# Fitting a minibinder to bacterial dihydrofolate reductase

This site on bacterial dihydrofolate reductase posed a mixed chemical problem: a binder had to cover greasy leucine, methionine, phenylalanine and isoleucine side chains while accommodating the arginines, lysines and aspartates around them.

Target sequence: MNSLPLVLVVAVAENGVIGRDQQLPWRIPGDMKHFKAVTMGKPMVMGRKNYDSIGRPLPGRTSIVLTRNTNWRAEGVLVAHSLDEALKLANEDARKTGAKEIAVIGGTALFEETLPIAAKIELTEVHAKPEGDVYFPKYDRSAFRETRREGPMQSEKDDHAFSVVTLERKP

Starting binder, 66 residues: PSFYSLEVRFLYVFLLDMKSPEQVREVYKEFVERIKKKKSPHFEEYKKMMKEIAEEFEKKIEELKQ

Structure prediction before any mutation:
Amino acid sequence: MNSLPLVLVVAVAENGVIGRDQQLPWRIPGDMKHFKAVTMGKPMVMGRKNYDSIGRPLPGRTSIVLTRNTNWRAEGVLVAHSLDEALKLANEDARKTGAKEIAVIGGTALFEETLPIAAKIELTEVHAKPEGDVYFPKYDRSAFRETRREGPMQSEKDDHAFSVVTLERKP
Amino acid sequence: PSFYSLEVRFLYVFLLDMKSPEQVREVYKEFVERIKKKKSPHFEEYKKMMKEIAEEFEKKIEELKQ
Repeated sequence: MNSLPLVLVVAVAENGVIGRDQQLPWRIPGDMKHFKAVTMGKPMVMGRKNYDSIGRPLPGRTSIVLTRNTNWRAEGVLVAHSLDEALKLANEDARKTGAKEIAVIGGTALFEETLPIAAKIELTEVHAKPEGDVYFPKYDRSAFRETRREGPMQSEKDDHAFSVVTLERKP
Repeated sequence: PSFYSLEVRFLYVFLLDMKSPEQVREVYKEFVERIKKKKSPHFEEYKKMMKEIAEEFEKKIEELKQ
């Protein structure tokens, strides 16, 4: 199947933590401008639990929710029951909208499944080592080249400084 | 130490896109209903977070009125 590049969008602490007790171990609203910028206009593939946290479709970005529950539905959401189906829906949506990439926004299981084929990671590096029990999956970071870095930066309401980093898979 | 639900993360994304006080109130109402349905061992942290979020929503509404 010819597919547009997958771009994983994720915030990860220096110790690899992305969560604690099914919550985030930090409050960094300053990262949300970046999240909007890298996802706007793109189909967004996500797990059902991730969508439950959003609660409604984000404007300007088609929500594609991957779940094994064949009866699950939500208004304004495209539902898929396999990664292949989710990517098919995402590519069809992108043909209509002109998007050039497919965003993958979590959760952990979806990141594990897509990391081997990801073209790019839009990584927010959170400059902290919080306690946590959910980690970004192990992957071969040397397969990617860092092509952009901005930061450290920290808005007044951010718990920690963070840097935004673009990692592109090497040819 | 901050407690930060995934719902709050995406709420900040919504706040960036809202253009009227009516949208802000609608999204806040839906958010409150979702949090009420959660049964969390972190209830006291949720209460504190809800107060901070209400302040953010009020600020956004005031911005949009100007």

The structures and binding outcomes here were all computed predictions, not measurements.

The binder initially laid its first helix across the hydrophobic surface, flanked by contacts from its N-terminal loop and two other helices. Each trial modified the parent, the best design up to that point.

## Trial 1: Arg34Met

Arg34Met ranked worse than the parent. In helix 2, the arginine had hydrogen-bonded to the backbone of target Ile54 and rested against Gly55. A methionine side chain cannot donate that bond, a plausible cost, although the variant could not be placed reliably.

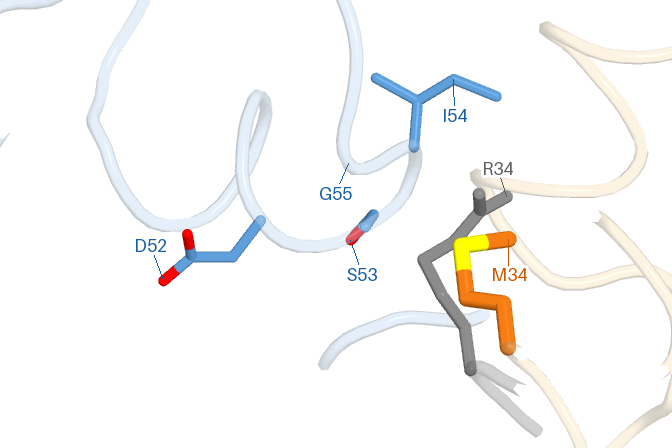
Arg34Met near target Ile54 and Gly55, with the old side chain gray, the new one orange and target residues blue. In every panel, a dashed line is a polar contact in that particular model; the text goes by what most predictions agree on, which may be fewer bonds.

## Trial 2: Leu6Phe, Asp17Pro and Glu26Thr

Together, Leu6Phe, Asp17Pro and Glu26Thr underperformed in silico, leaving the binding mode uncertain. In helix 1, Leu6 had touched target Leu24 and Ser53, and Asp17 had formed salt bridges with target Lys36 and Arg61. Glu26, in helix 2, had only grazed target Arg56. Proline removes the charge and can distort a helix, making it a suspect, though an unproven one.

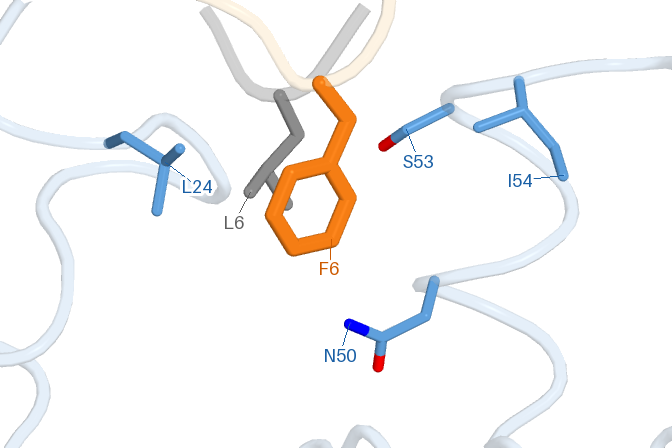
Leu6Phe beside target Leu24, Asn50, Ser53 and Ile54.

## Trial 3: Ser2Asn, Leu6Arg and Arg34Met

Predicted affinity was essentially unchanged by Ser2Asn, Leu6Arg and Arg34Met, so the parent stayed. Loop residue 2 lost its hydrogen bond to target Asp159, and binder Tyr12 and Glu52 lost their polar links to target Arg27. Meanwhile, Arg6 bonded to the backbone of target Gln22, and Met34 lay against target Ser53 and Ile54. Gains may have offset losses.

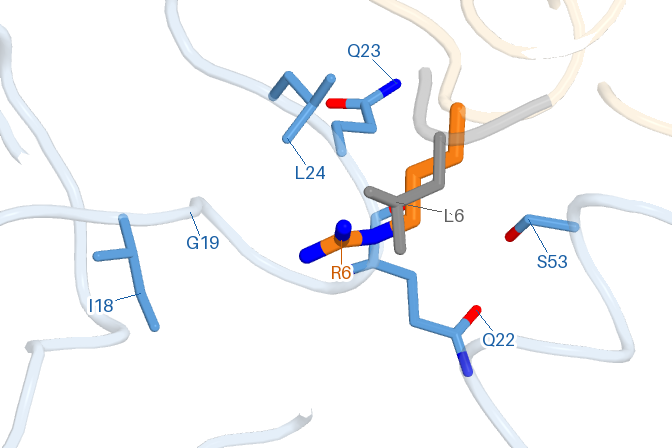
Leu6Arg among target Gln22, Gln23, Leu24 and Ser53.

## Trial 4: Arg9Tyr

Arg9Tyr ranked about level with the parent and was not kept. The tyrosine, in helix 1, preserved the contacts with target Leu24 and Met32 and hydrogen-bonded to Asp31. Its ring apparently served as well as arginine's aliphatic stem.

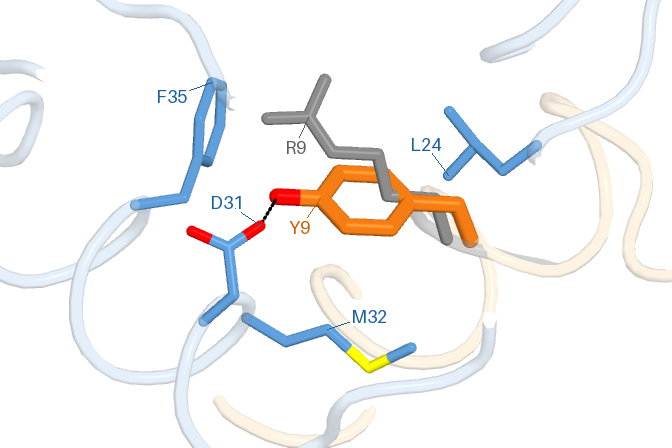
Arg9Tyr with target Leu24, Asp31, Met32 and Phe35.

## Trial 5: Arg9Glu and Leu16Ile

Arg9Glu with Leu16Ile decreased predicted affinity and gave no dependable pose. Arg9 had lain against target Leu24 and Met32, and Leu16, further along helix 1, against target Met32, Lys33 and Lys36. Glutamate might have been repelled by target Asp31, while beta-branched isoleucine suits helices less well than leucine.

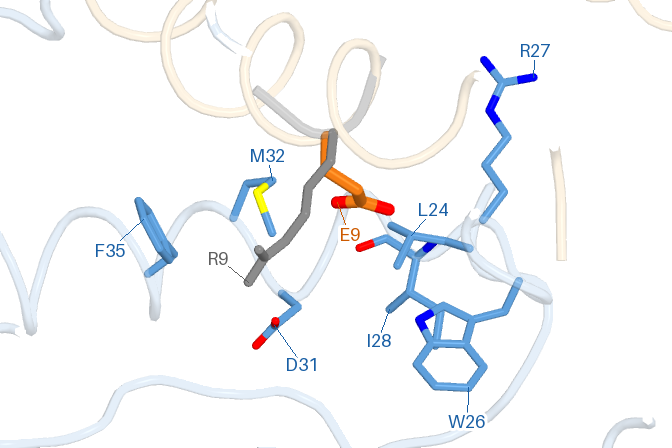
Arg9Glu, laid onto the earlier design's pose, near target Leu24, Asp31 and Met32.

## Trial 6: Ser5Asp and Phe10Leu

The Ser5Asp and Phe10Leu variant was inferior by the score, and its placement was unresolved. Loop residue Ser5 had merely brushed target Gln23 and Leu24, whereas Phe10 had reached from helix 1 to target Phe35, Ile54 and Ile105. Leucine may have underfilled that space, though the added charge could also have mattered.

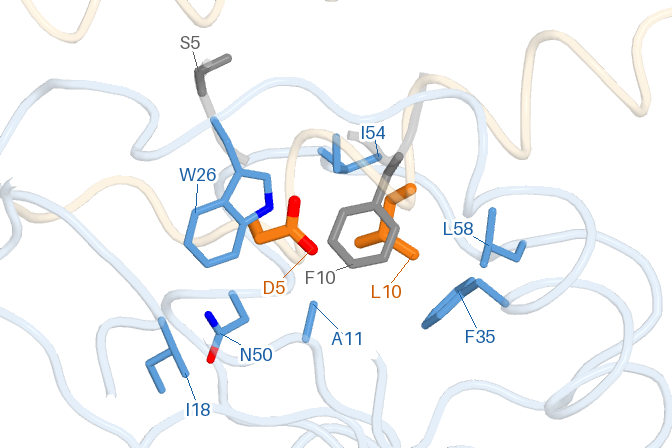
Phe10Leu and Ser5Asp, with target residues including Trp26, Phe35 and Ile54.

## Trial 7: Tyr12Met

Tyr12Met lowered predicted affinity. This helix 1 tyrosine had covered target Pro29 and Met32 and hydrogen-bonded to Arg27. No convincing complex emerged, but flexible methionine was probably a poor substitute for the broad ring.

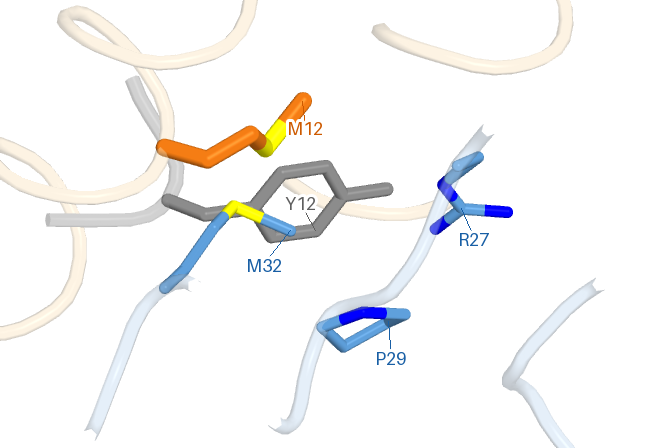
Tyr12Met beside target Arg27, Pro29 and Met32.

## Trial 8: Glu7His and Phe10Ile

Combining Glu7His and Phe10Ile produced a design that ranked worse and lacked a trustworthy pose. Glu7, in helix 1, had touched target Ser53. A second setback on replacing Phe10 suggested that the space by target Phe35 preferred an aromatic ring, although neither trial isolated that change.

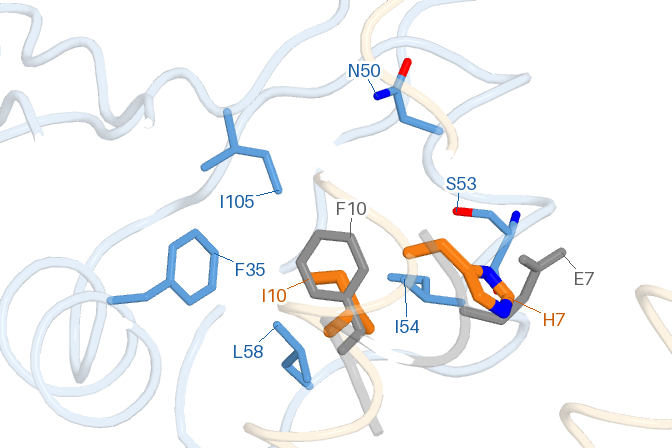
Phe10Ile and Glu7His with target Phe35, Ser53, Ile54 and Ile105.

## Trial 9: Phe3Tyr

Phe3Tyr outperformed the parent in silico and was carried forward. The contacts did not explain why: this loop residue's contact with target Gln23 became marginal, and binder Tyr12 lost its hydrogen bond to target Arg27. That bond therefore seemed dispensable.

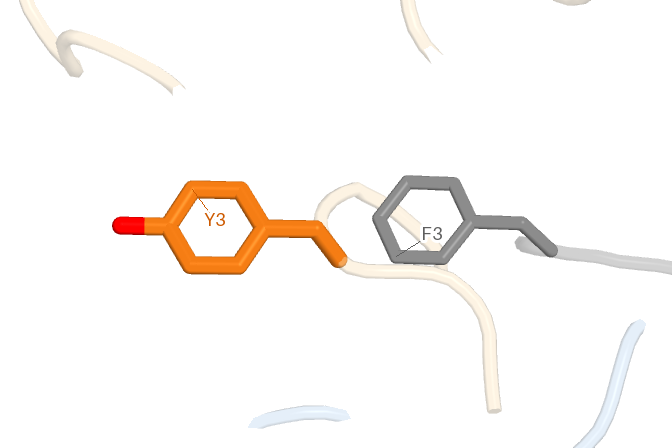
Phe3Tyr, with the old binder laid onto the new pose and no target residue close enough to draw.

## Trial 10: Arg34Lys

Arg34Lys made little difference to the ranking and was set aside. In this parent, the arginine simply leaned on target Gly55, while lysine hydrogen-bonded to the backbone of target Ile54. Either long, positive side chain appeared acceptable.

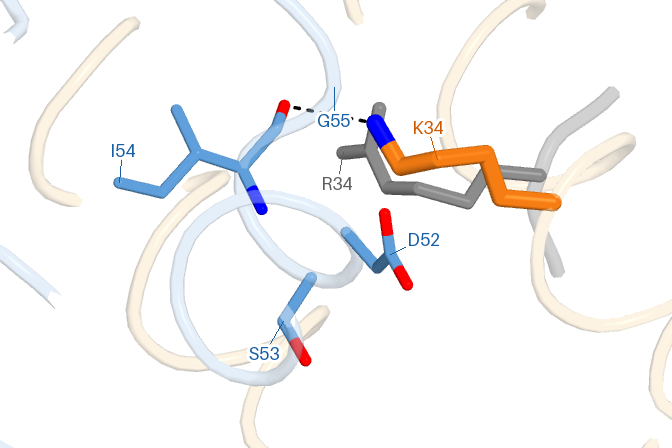
Arg34Lys alongside target Asp52 through Gly55.

## Trial 11: Leu6Phe

With Leu6Phe alone, predicted affinity held steady, and leucine was retained. The ring kept the contacts with target Leu24 and Ser53 and added Gln22 and Gln23, to no evident benefit. This tolerance pointed toward the other replacements as the trouble in trial 2.

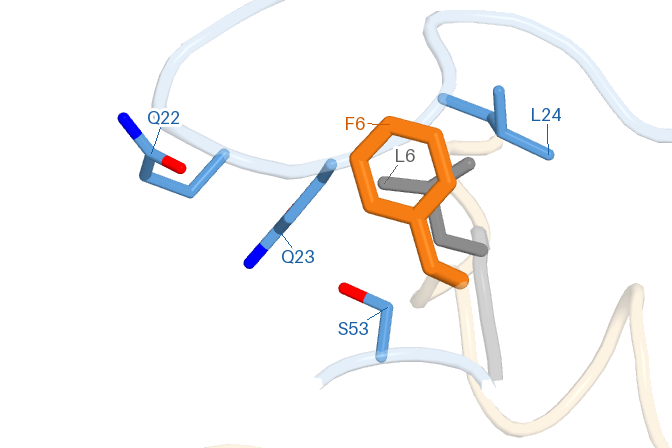
Leu6Phe with target Gln22, Gln23, Leu24 and Ser53.

## Trial 12: Glu45Arg

Glu45Arg was superior by the score and joined the parent. Neither side chain at this helix 3 position made a persistent target contact, but binder Tyr3 gained a hydrogen bond to target Arg20. The charge reversal may have acted indirectly, through the seating of the N-terminal loop.

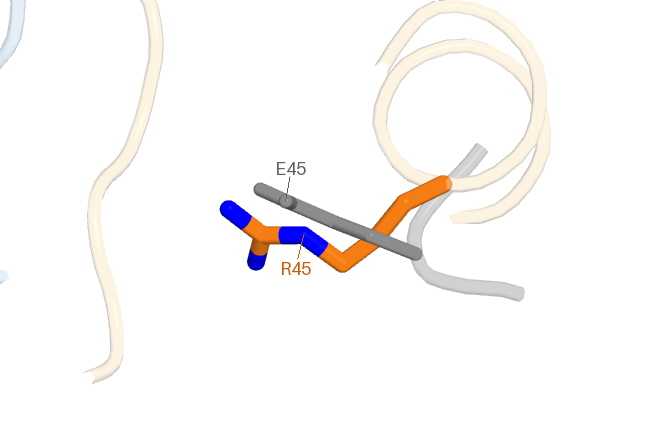
Glu45Arg, with no target residue near enough to show.

## Trial 13: Tyr4Ala, Phe14Tyr and Glu30Phe

Predicted affinity decreased sharply with Tyr4Ala, Phe14Tyr and Glu30Phe. In the loop, Ala4 kept the backbone hydrogen bond to target Leu24 but gave up tyrosine's contacts with target Pro25, Trp26, Arg27 and Asp159. In helix 1, Tyr14 bonded to the backbone of target Arg56 and Pro57 but left Ile54. In helix 2, Phe30 traded a salt bridge with target Arg56 for packing against Gly55 and Arg56.

Binder Phe10 also parted from target Phe35. New contacts, including a salt bridge from binder Glu26 to target Arg56, apparently could not compensate, and no single replacement could be blamed.

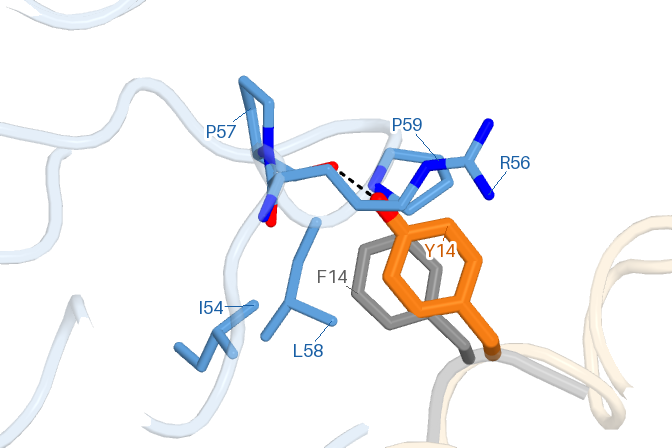
Phe14Tyr among target Ile54, Arg56, Pro57, Leu58 and Pro59.

## Trial 14: Arg9Tyr and Lys39Gly

Arg9Tyr with Lys39Gly ranked better, and both were kept. Position 9 exchanged this parent's salt bridge to target Asp31 for contact with target Phe35, still touching Leu24 and Met32, and binder Tyr12 reached target Lys33. Loop residue 39 had no lasting target contact before or after. Since Arg9Tyr alone had been neutral, the gain could have reflected glycine's backbone freedom, the changed parent or a combination.

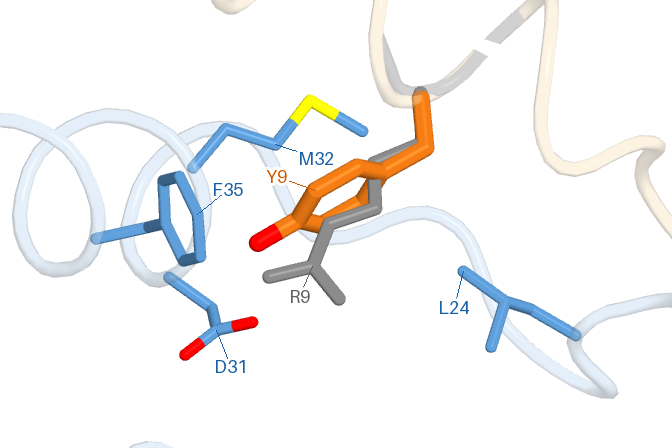
Arg9Tyr near target Leu24, Asp31, Met32 and Phe35.

## Trial 15: His42Asp

His42Asp underperformed severely in silico, with no reliable docking geometry. This loop histidine had only skimmed target Gln23, too little to explain the loss. Aspartate might instead have disturbed the binder's own structure.

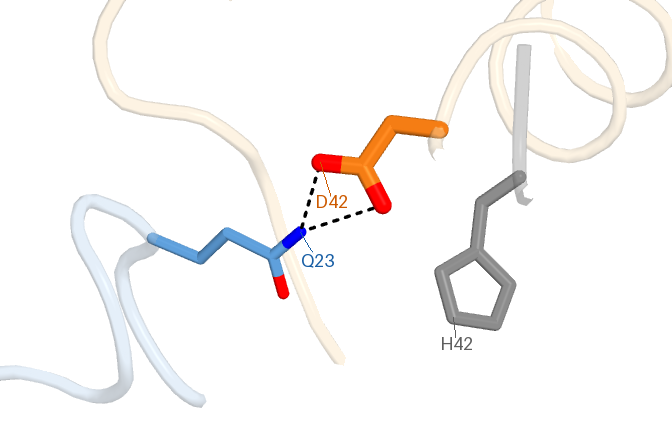
His42Asp beside target Gln23.

## Trial 16: Arg25Lys

Arg25Lys was comparable by the score and was not adopted. Neither residue engaged the target consistently from this helix 2 position, and the positive charge was conserved.

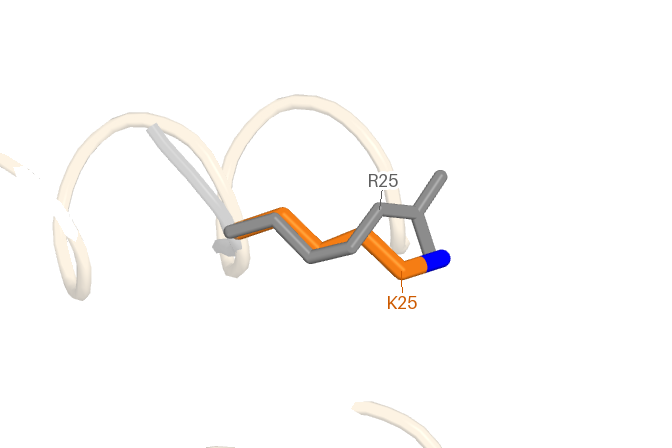
Arg25Lys, with no target residue within drawing distance.

## Trial 17: Ser2Gly, Val8Leu and Leu11Phe

Ser2Gly, Val8Leu and Leu11Phe together increased predicted affinity, giving a new parent. Loop residue 2 still just grazed target Leu24, Pro25 and Trp26. In helix 1, residue 8 still brushed target Arg27, and residue 11 had no stable target partner. The contacts offered no explanation, though better packing within the binder was conceivable.

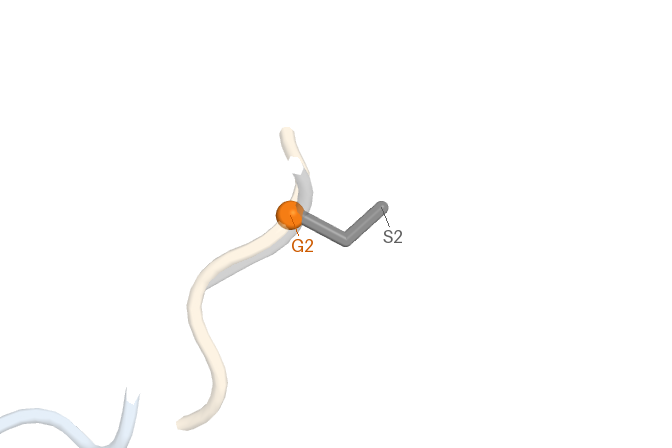
Ser2Gly, with no target residue close enough to include.

## Trial 18: Tyr4His, Glu7Val and Glu30Gly

The combination of Tyr4His, Glu7Val and Glu30Gly ranked worse. His4 preserved the contacts with target Leu24, Trp26 and Arg27, and Val7 still met target Ser53. Gly30, however, lost the salt bridge to target Arg56, while binder Tyr12 and Phe14 lost target Lys33 and Ile54, respectively. The missing charge pair and glycine's poor helix propensity were plausible causes, but were not tested separately.

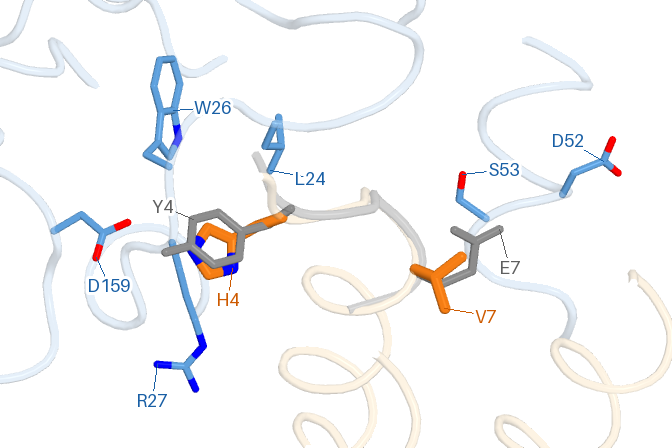
Tyr4His and Glu7Val with target Leu24, Trp26, Arg27 and Ser53.

## The resulting design and what this target wants

The best design came from trial 17 and ranked far better than the start, with a confidently predicted interface. It carried Ser2Gly, Phe3Tyr, Val8Leu, Arg9Tyr, Leu11Phe, Lys39Gly and Glu45Arg.

Final sequence: PGYYSLELYFFYVFLLDMKSPEQVREVYKEFVERIKKKGSPHFERYKKMMKEIAEEFEKKIEELKQ

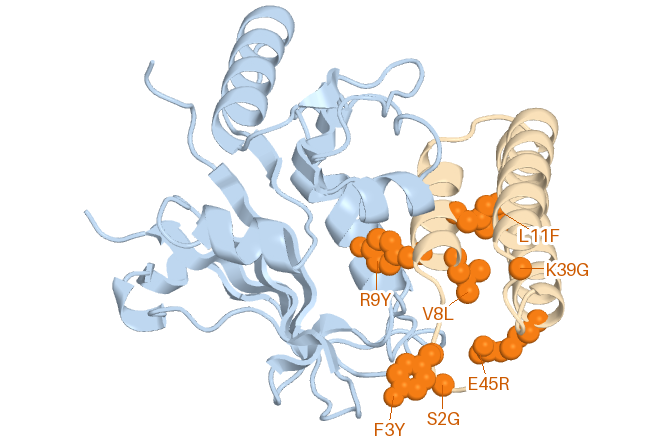
The whole final complex, with the target pale blue, the binder pale orange and side chains that differ from the start as orange spheres.

The predictions favored a largely aromatic face on helix 1. Binder Phe10, Tyr12, Val13 and Phe14 covered target Pro29, Met32, Phe35, Ile54 and Leu58, with tyrosine or arginine at position 9 and leucine or phenylalanine at position 6. In the loop, they favored Tyr3, which came to meet target Arg20 and Glu131, and Tyr4, which paired its backbone with target Leu24 and lay against Trp26 and Arg27.

Around that core, the preferred design matched charges: binder Asp17 with target Lys36 and Arg61, binder Glu30 with target Arg56, and binder Glu56 with target Lys157. Arginine or lysine at position 34 could hydrogen-bond to the target backbone. The predictions also preferred arginine to glutamate at 45 and histidine to aspartate at 42, despite little or no direct contact.

They disfavored methionine as a lone replacement at 12 or 34. Less certainly, because these changes came in groups, they argued against shrinking Tyr4 or Phe10, placing an acid at 9, putting proline at 17 or removing the acid at 30.